A minibinder against a SufBD core domain protein

The surface this binder covers is made mostly of two stretches of β-strand and their adjoining loops, on a bacterial SufBD core domain-containing protein of the SUF iron–sulfur cluster assembly system. The 64-residue binder lays its fourth strand alongside one stretch and reaches the other mainly with its loops.

Target sequence: MPSKEIKVNLDKAKETAKVERVFVGRKNEELEIDIHIVHNARKTISKVLVKVVLYDNATFRFNGRIRVLKKAHLSEGSLRLQALLIGDNCRVFAEPALEIENNSVKCFHKVSISKLNEEEIFYLISKGLERDSAIDLVVQGFVRAQP

Starting binder: MRLRIRATAKLSPNSPPEEAEIIVDVKDGKVKIRVKIGNIRIIFSDPSSFKLENPKILEVEVLE

Backbone model:
């Protein structure tokens, strides 16, 4: 199964890169993304947001790396993975990594993994939605939300 | 140095508690933290990258 790979090199001062991806896994699908960001100039900015929704027994593998080289003074990098687990047997493997050679930078990554909130689903059902429609509404809200 | 921590914790505030295993490796001034909870496995070096909710430690073992 081919994995998706995204490489971004920030080689010019004040360059900005924004990577946003949404994945939906179903049945027994195995999805993978590798993201490699390199800051090689001053005041460069990277923002990575990956959202994933997993149904059934789907698996998602995340490898995200932000590398900040010596000359990338005052650069900023952020990498966020947000996962919503609908299926009881879905799996998430995540390895966010930071390789920092310049200590004047602001770099972080955050992984948030949540299971479907059954209380929220129950509330929506009490308002007249079928269960599948309630789940779809929650998923739409999750996918559209901005960090 | 390596620590093995067994605990119960929640993946998120709205999740049921589950047993978690946390391995903390410290070598050459670098830290690597591996968390296994349910079907989730996360590896990170910065403690602010990921946290579990309501942890209750069951066992701590020092491994070499």
């Amino acid at each position: 199964m081919p994995s998706k790979e995204i490489k971004v090199n920030l080689d010019k001062a004040k360059e900005t890169a924004k990577v946003e991806r949404v994945f939906v896994g179903r049945k027994n699908e195995e999805l993978e993304i590798d993201i490699h960001i390199v800051h090689n100039a001053r005041k460069t900015i990277s923002k990575v947001l990956v959202k994933v929704v997993l149904y059934d027994n789907a698996t998602f593998r995340f490898n995200g790396r932000i590398r900040v080289l010596k000359k990338a003074h005052l650069s900023e990098g952020s990498l966020r993975l947000q996962a919503l687990l609908i299926g009881d047997n879905c799996r998430v493997f995540a390895e966010p990594a930071l390789e920092i050679e310049n200590n004047s930078v602001k770099c972080f990554h955050k992984v948030s993994i949540s299971k479907l909130n059954e209380e929220e689903i129950f509330y929506l059902i009490s308002k007249g939605l079928e269960r599948d429609s309630a789940i779809d509404l929650v998923v739409q809200g999750f996918v559209r939300a901005q960090p | 140095m390596r620590l093995r921590i067994r605990a119960t914790a929640k993946l998120s505030p709205n999740s049921p508690p589950e047993e978690a295993e946390i391995i903390v490796d410290v070598k050459d001034g670098k830290v690597k933290i591996r968390v296994k909870i349910g079907n989730i496995r996360i590896i990170f070096s910065d403690p602010s990258s990921f946290k579990l909710e309501n942890p209750k430690i069951l066992e701590v073992e020092v491994l070499e």

At the outset, binder Asn39, Arg41 and Ile43 make backbone hydrogen bonds with target Val92 and Ala94, and binder Ser49 does the same with target Val111. Binder Leu11, Ser12, Asn14 and Glu18 meet the target between Ile113 and Asn117. Every structure and every effect on binding described here is computed, and none is measured. Each trial edits the best design so far, called the template, and all edits are in the binder.

1. Glu18Asp shortens a side chain on the second strand that forms a salt bridge with target Lys115. Binding with this edit is predicted to worsen. The variant has no reliable placement on the target. Aspartate keeps the charge but is one methylene shorter, so it may fail to reach the lysine.

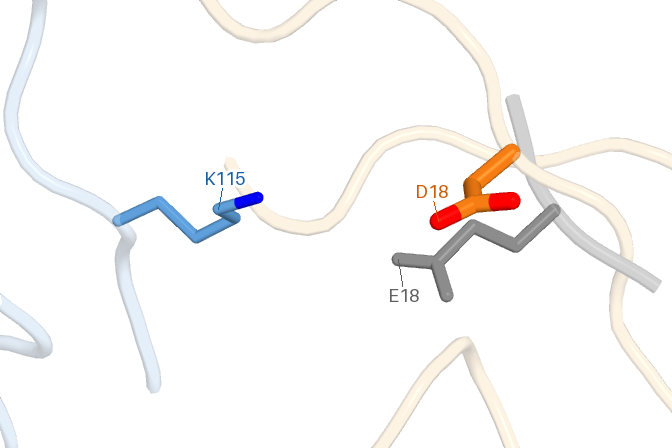
Glu18Asp beside target Lys115, with the old side chain in gray, the new one in orange and the target's residues in blue. The close-ups each come from a single predicted structure, whose polar contacts are dashed; some don't hold up in repeat predictions, and the text doesn't count them.

2. Phe50Val replaces a loop residue whose ring rests on target Val111. Against the template, the variant loses on predicted affinity. Its position on the target is uncertain. A plausible reason is that valine covers much less of this nonpolar spot than a phenyl ring does.

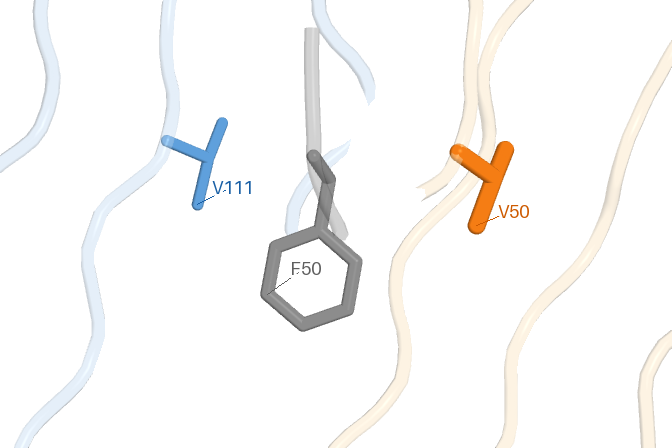
Phe50Val and target Val111, with the variant laid onto the earlier design's pose.

3. Ser12Asp puts a carboxylate at a loop position that lies against target Ser114. The computed affinity marks an improvement over the template. Asp12 keeps that contact and adds hydrogen bonds to Ser114 and to the backbone of target Lys115. A short hydrogen-bond acceptor seems well matched to this polar patch, and the edit is carried forward.

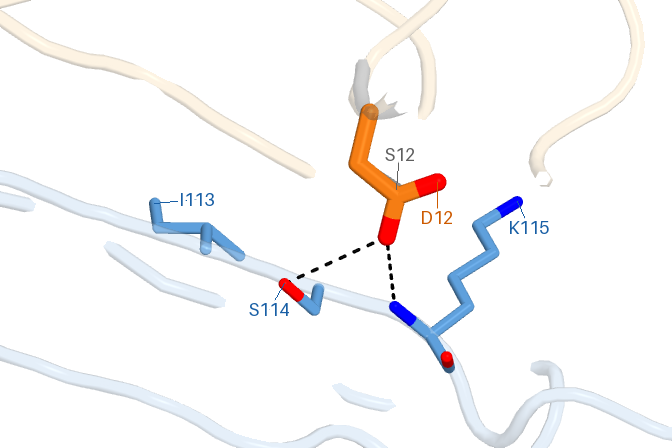
Ser12Asp with target Ile113, Ser114 and Lys115.

4. Leu11Phe enlarges a loop residue that sits against target Ile113 and Lys115. Predicted binding worsens sharply, and no dependable arrangement of the two chains emerges. Both side chains are hydrophobic, so shape is the likely problem: a rigid ring may not fit where leucine does.

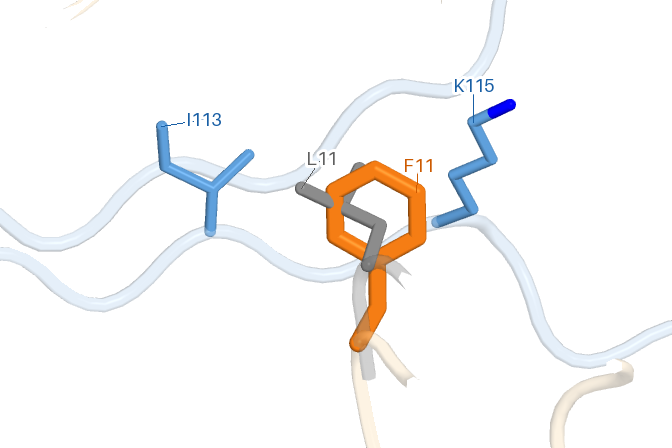
Leu11Phe with target Ile113 and Lys115.

5. Asn14Leu removes the amide from a loop residue in contact with target Asn117. This variant loses to the template on modelled affinity. Leu14 only grazes Asn117, and elsewhere binder Ile40 gains a contact with target Leu85 while binder Ile42 loses its contact with target Ile113. A purely nonpolar side chain probably makes a poor neighbor for the target's amide.

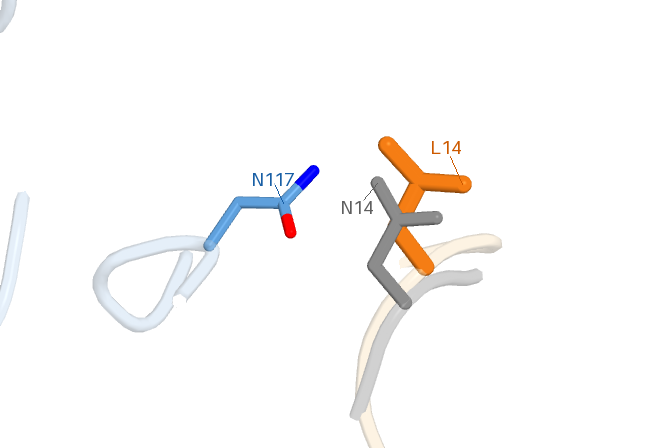
Asn14Leu beside target Asn117.

6. Asn39Phe alters the loop residue just before the fourth strand, which touches target Arg91 and makes a backbone hydrogen bond with target Val92. The prediction is a steep decline in affinity from the template. The complex cannot be modelled with confidence. Asparagine readily adopts the backbone angles of tight turns, and a bulky ring may disturb the entry into the strand pairing.

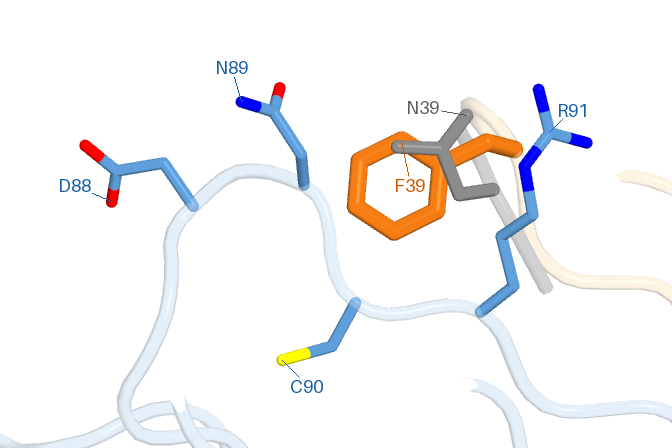
Asn39Phe near target Asp88, Asn89, Cys90 and Arg91, with the variant laid onto the earlier design's pose.

7. Phe44Asn changes a fourth-strand residue that, in the current template, only brushes target Pro96. Binding is predicted to be much worse, and the binder has no well-defined position. So light a contact does not explain the loss. Asparagine is a poor strand former and may unsettle the binder's own structure.

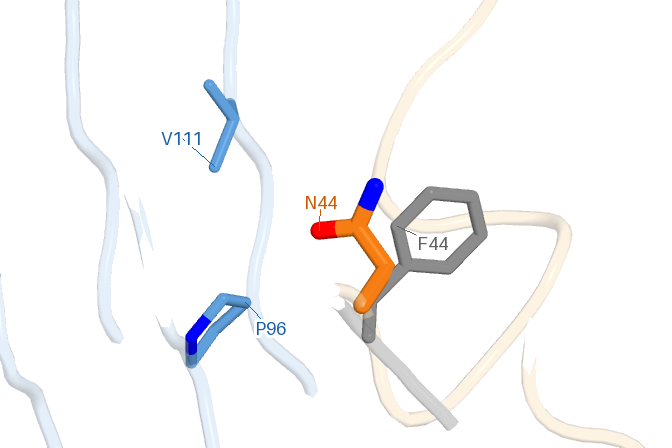
Phe44Asn with target Pro96 and Val111.

8. Ser48Thr adds a methyl group to a loop residue in marginal contact with target His109 and Lys110. Against the template, the variant loses heavily on predicted affinity. No trustworthy docked structure results, and the old contacts give little clue why. Branching at the β-carbon might distort the loop next to binder Ser49, whose backbone pairs with target Val111.

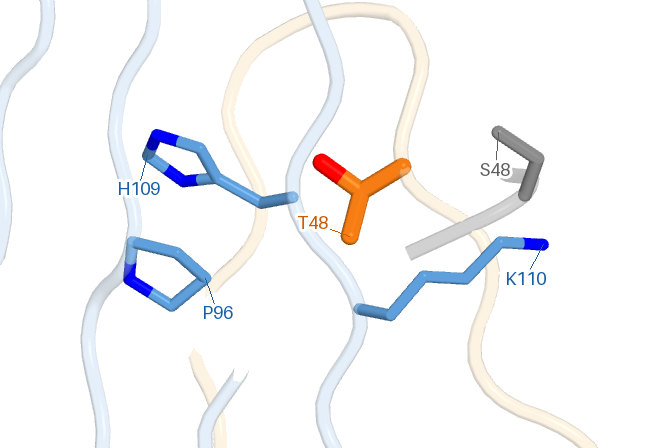
Ser48Thr near target Pro96, His109 and Lys110, with the variant laid onto the earlier design's pose.

9. Phe50Leu exchanges the ring on target Val111 for a large aliphatic side chain. Computed affinity falls far below that of the template, and the binding mode is unresolved. Since leucine does no better than the smaller valine, greasy bulk alone appears insufficient. The flat ring itself may matter, either against Val111 or in supporting its own loop.

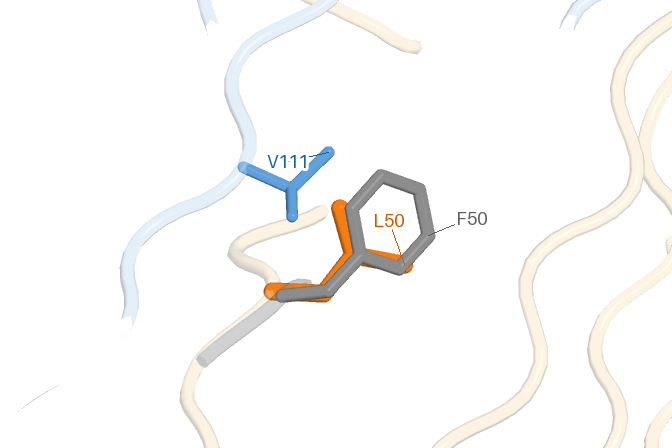
Phe50Leu beside target Val111.

10. Glu18Trp swaps the salt-bridge partner of target Lys115 for a large, neutral aromatic group. Modelled binding worsens greatly, leaving no convincing fit to the target. Taken with Glu18Asp, this suggests that the position needs both a negative charge and the reach of glutamate.

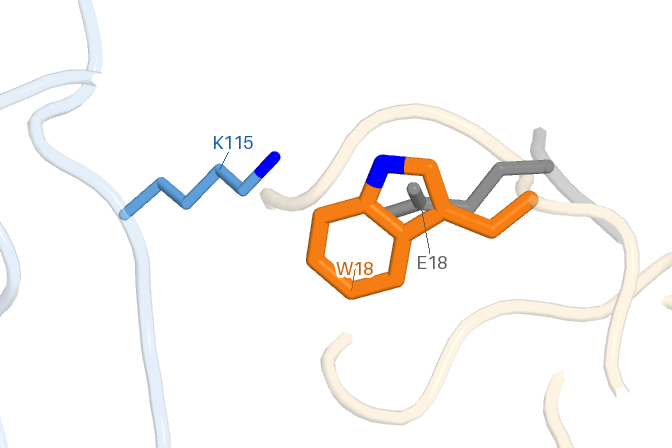
Glu18Trp and target Lys115, with the variant laid onto the earlier design's pose.

11. Ile43Leu substitutes an isomer for a fourth-strand residue that leans on target Glu95 and makes a backbone hydrogen bond with target Ala94. The variant loses to the template on expected affinity by a wide margin. Where it would sit on the target is unclear. The edit moves the branch away from the β-carbon, and β-branched residues favor extended strands, so the pairing may be less well supported.

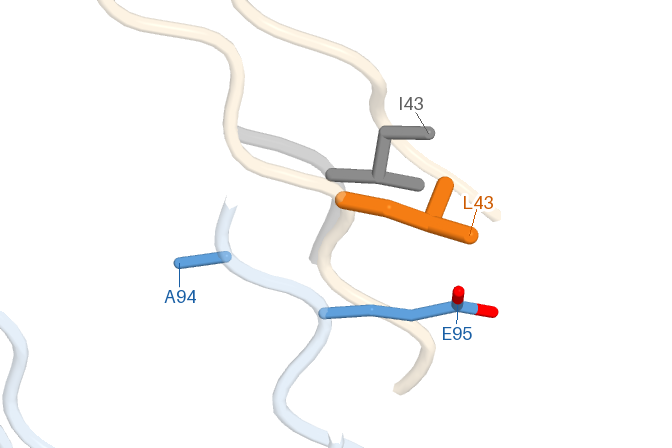
Ile43Leu with target Ala94 and Glu95.

12. Ser15Asp introduces a negative charge at a loop position that scarcely reaches target Lys115. Predicted affinity shows a large decline from the template, with no secure model of the complex. The contacts do not account for this. With binder Asp12 and Glu18 close by, another carboxylate may strain the loop more than it attracts the lysine.

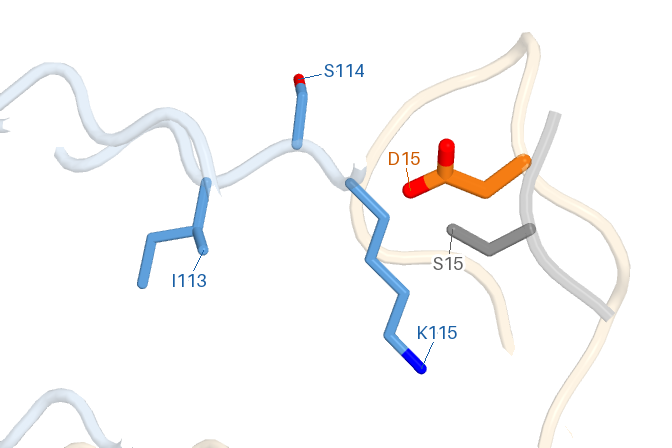
Ser15Asp near target Ile113, Ser114 and Lys115.

13. Asn39Gln lengthens the amide side chain that touches target Arg91, at the position whose backbone pairs with target Val92. Binding with this edit is predicted to worsen. Gln39 keeps the Val92 bond but leaves Arg91, lying against target Leu85 and Cys90 and hydrogen bonding to Lys115 and to the backbones of Gly87, Asp88 and Cys90. Binder Ile42 gains target Val111, but both it and binder Leu11 lose target Ile113. The new polar bonds apparently fail to repay the lost hydrophobic packing.

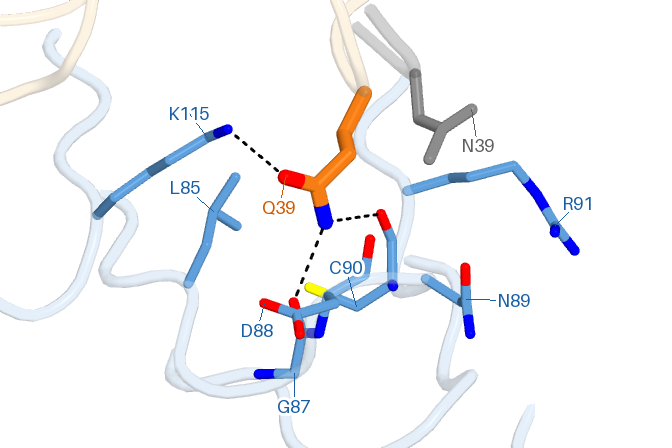
Asn39Gln with target Leu85, Gly87, Asp88, Asn89, Cys90, Arg91 and Lys115.

14. Arg41Tyr changes a fourth-strand residue that lies on target Phe93 and makes backbone hydrogen bonds with target Val92 and Ala94. Against the template, the variant wins on predicted affinity. Tyr41 has the same partners, so the gain probably lies in the quality of the fit: tyrosine suits a strand and offers Phe93 an aromatic face. It joins Asp12 in the template.

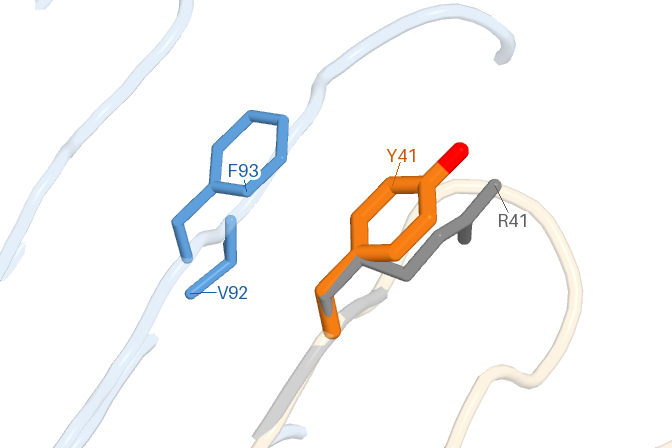
Arg41Tyr with target Val92 and Phe93.

15. Asn14Arg places a long, positive side chain at the loop position that meets target Asn117. The computed affinity shows no real departure from the template. Arg14 still touches Asn117, and binder Phe44 settles onto target Pro96. Alongside the leucine result, this suggests that polarity matters more than length here. The template keeps Asn14.

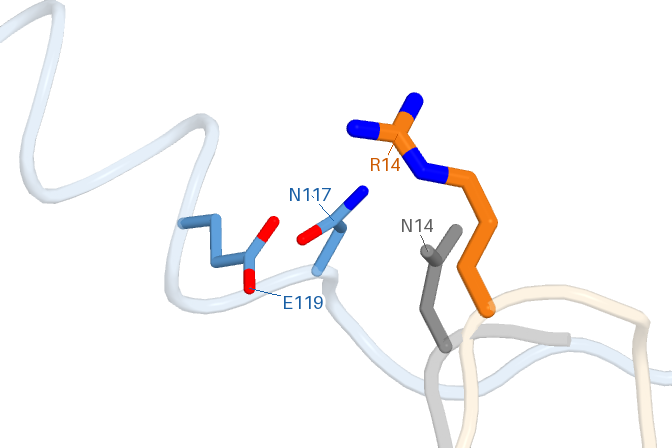
Asn14Arg near target Asn117 and Glu119.

16. Ile40Val trims one carbon from a fourth-strand residue that contacts both target Val92 and Ile113. Binding is predicted to become much worse. Val40 retains only Ile113. Binder Asn39 gains hydrogen bonds to the backbones of target Asp88 and Cys90, but binder Asp12 and Ser49 lose theirs to the backbones of target Lys115 and Val111, and binder Asn14 leaves target Asn117. Isoleucine seems to bridge the two target strands and thereby help seat the whole binder.

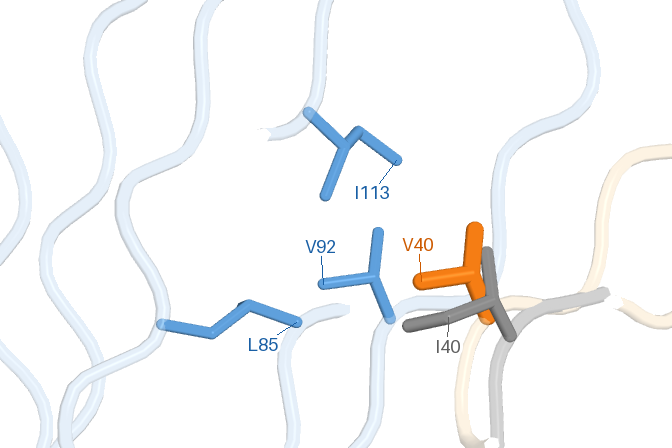
Ile40Val with target Leu85, Val92 and Ile113.

17. Ile43Thr and Phe44Gln together make two fourth-strand neighbors polar. Ile43 touches target Glu95 and pairs with the backbone of target Ala94, while Phe44 just brushes target Pro96. The double variant beats the template on modelled affinity. Thr43 keeps both interactions and Gln44 rests on Pro96, although binder Asn14 loses target Asn117. Threonine preserves the β-branch that leucine lacked, and glutamine is longer and better suited to strands than asparagine, which may explain the contrast with the earlier trials. Neither edit can be credited separately, and both are carried forward.

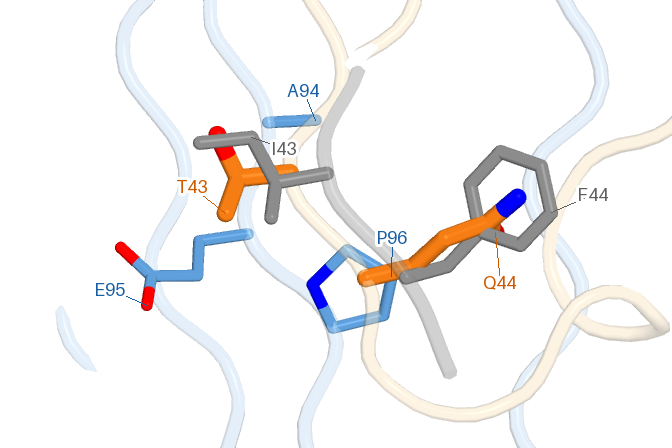
Ile43Thr and Phe44Gln with target Ala94, Glu95 and Pro96.

18. Ser45Asn enlarges the loop residue just after the fourth strand, which lightly touches target Pro96 and Leu98. Predicted affinity improves over the template. Asn45 lies against target Ala97 and hydrogen bonds to the backbone of Leu98, and binder Asp46 now contacts Leu98 too. The amide probably reaches a backbone group that serine could not, extending the interface along the target strand. The edit is kept.

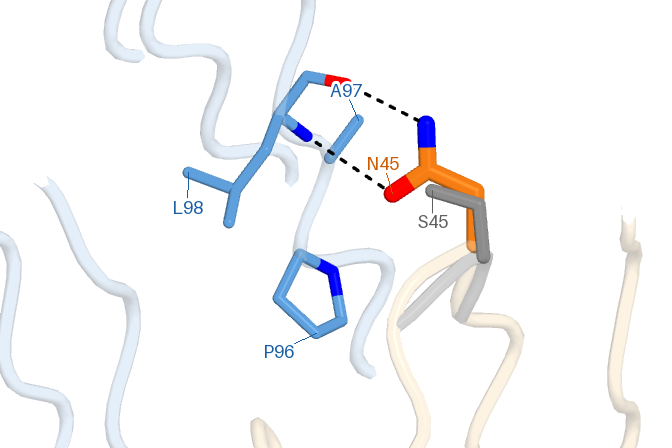
Ser45Asn with target Pro96, Ala97 and Leu98.

The best design overall carries Ser12Asp, Arg41Tyr, Ile43Thr, Phe44Gln and Ser45Asn. It is predicted to bind far better than the starting binder, and its interface is modelled with confidence.

Final binder: MRLRIRATAKLDPNSPPEEAEIIVDVKDGKVKIRVKIGNIYITQNDPSSFKLENPKILEVEVLE

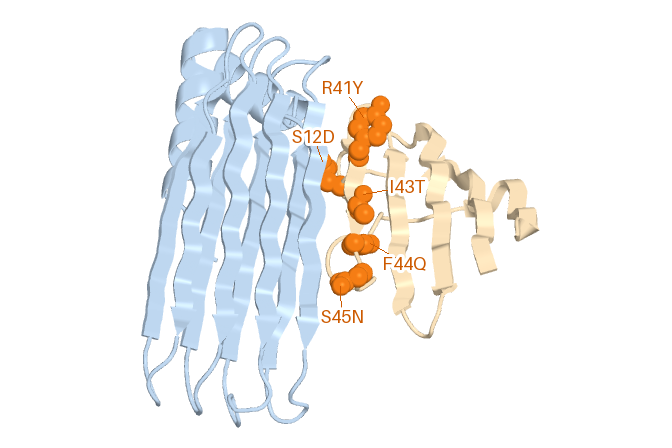
The whole final complex, with the target in pale blue, the binder in pale orange and the side chains that differ from the start as orange spheres.

For this target, the predictions favor a binder strand that pairs with the backbone of target Val92 and Ala94. Along that stretch they favor asparagine at binder position 39, isoleucine at 40 spanning target Val92 and Ile113, and tyrosine at 41 on target Phe93. The far end can be polar, with β-branched threonine at 43 and glutamine at 44, taken as a pair, followed by asparagine at 45 to reach the backbone of target Leu98.

On the other target stretch, they favor binder Leu11 against target Ile113, Asp12 at target Ser114 and the Lys115 backbone, and Glu18 for the salt bridge with Lys115. Binder Ser49 and Phe50 hold target Val111 by a backbone bond and an aromatic ring, respectively. Binder position 14 tolerates either polar residue tried.

The predictions disfavor smaller side chains at binder positions 18, 40 and 50, and bulky rings at 11, 18 and 39. They also disfavor leucine at 14 or 43, asparagine at 44, and seemingly mild changes to the lightly touching serines at 15 and 48. Extra hydrogen bonds appear worthwhile when the hydrophobic packing on target Val92 and Ile113 is not sacrificed to make them.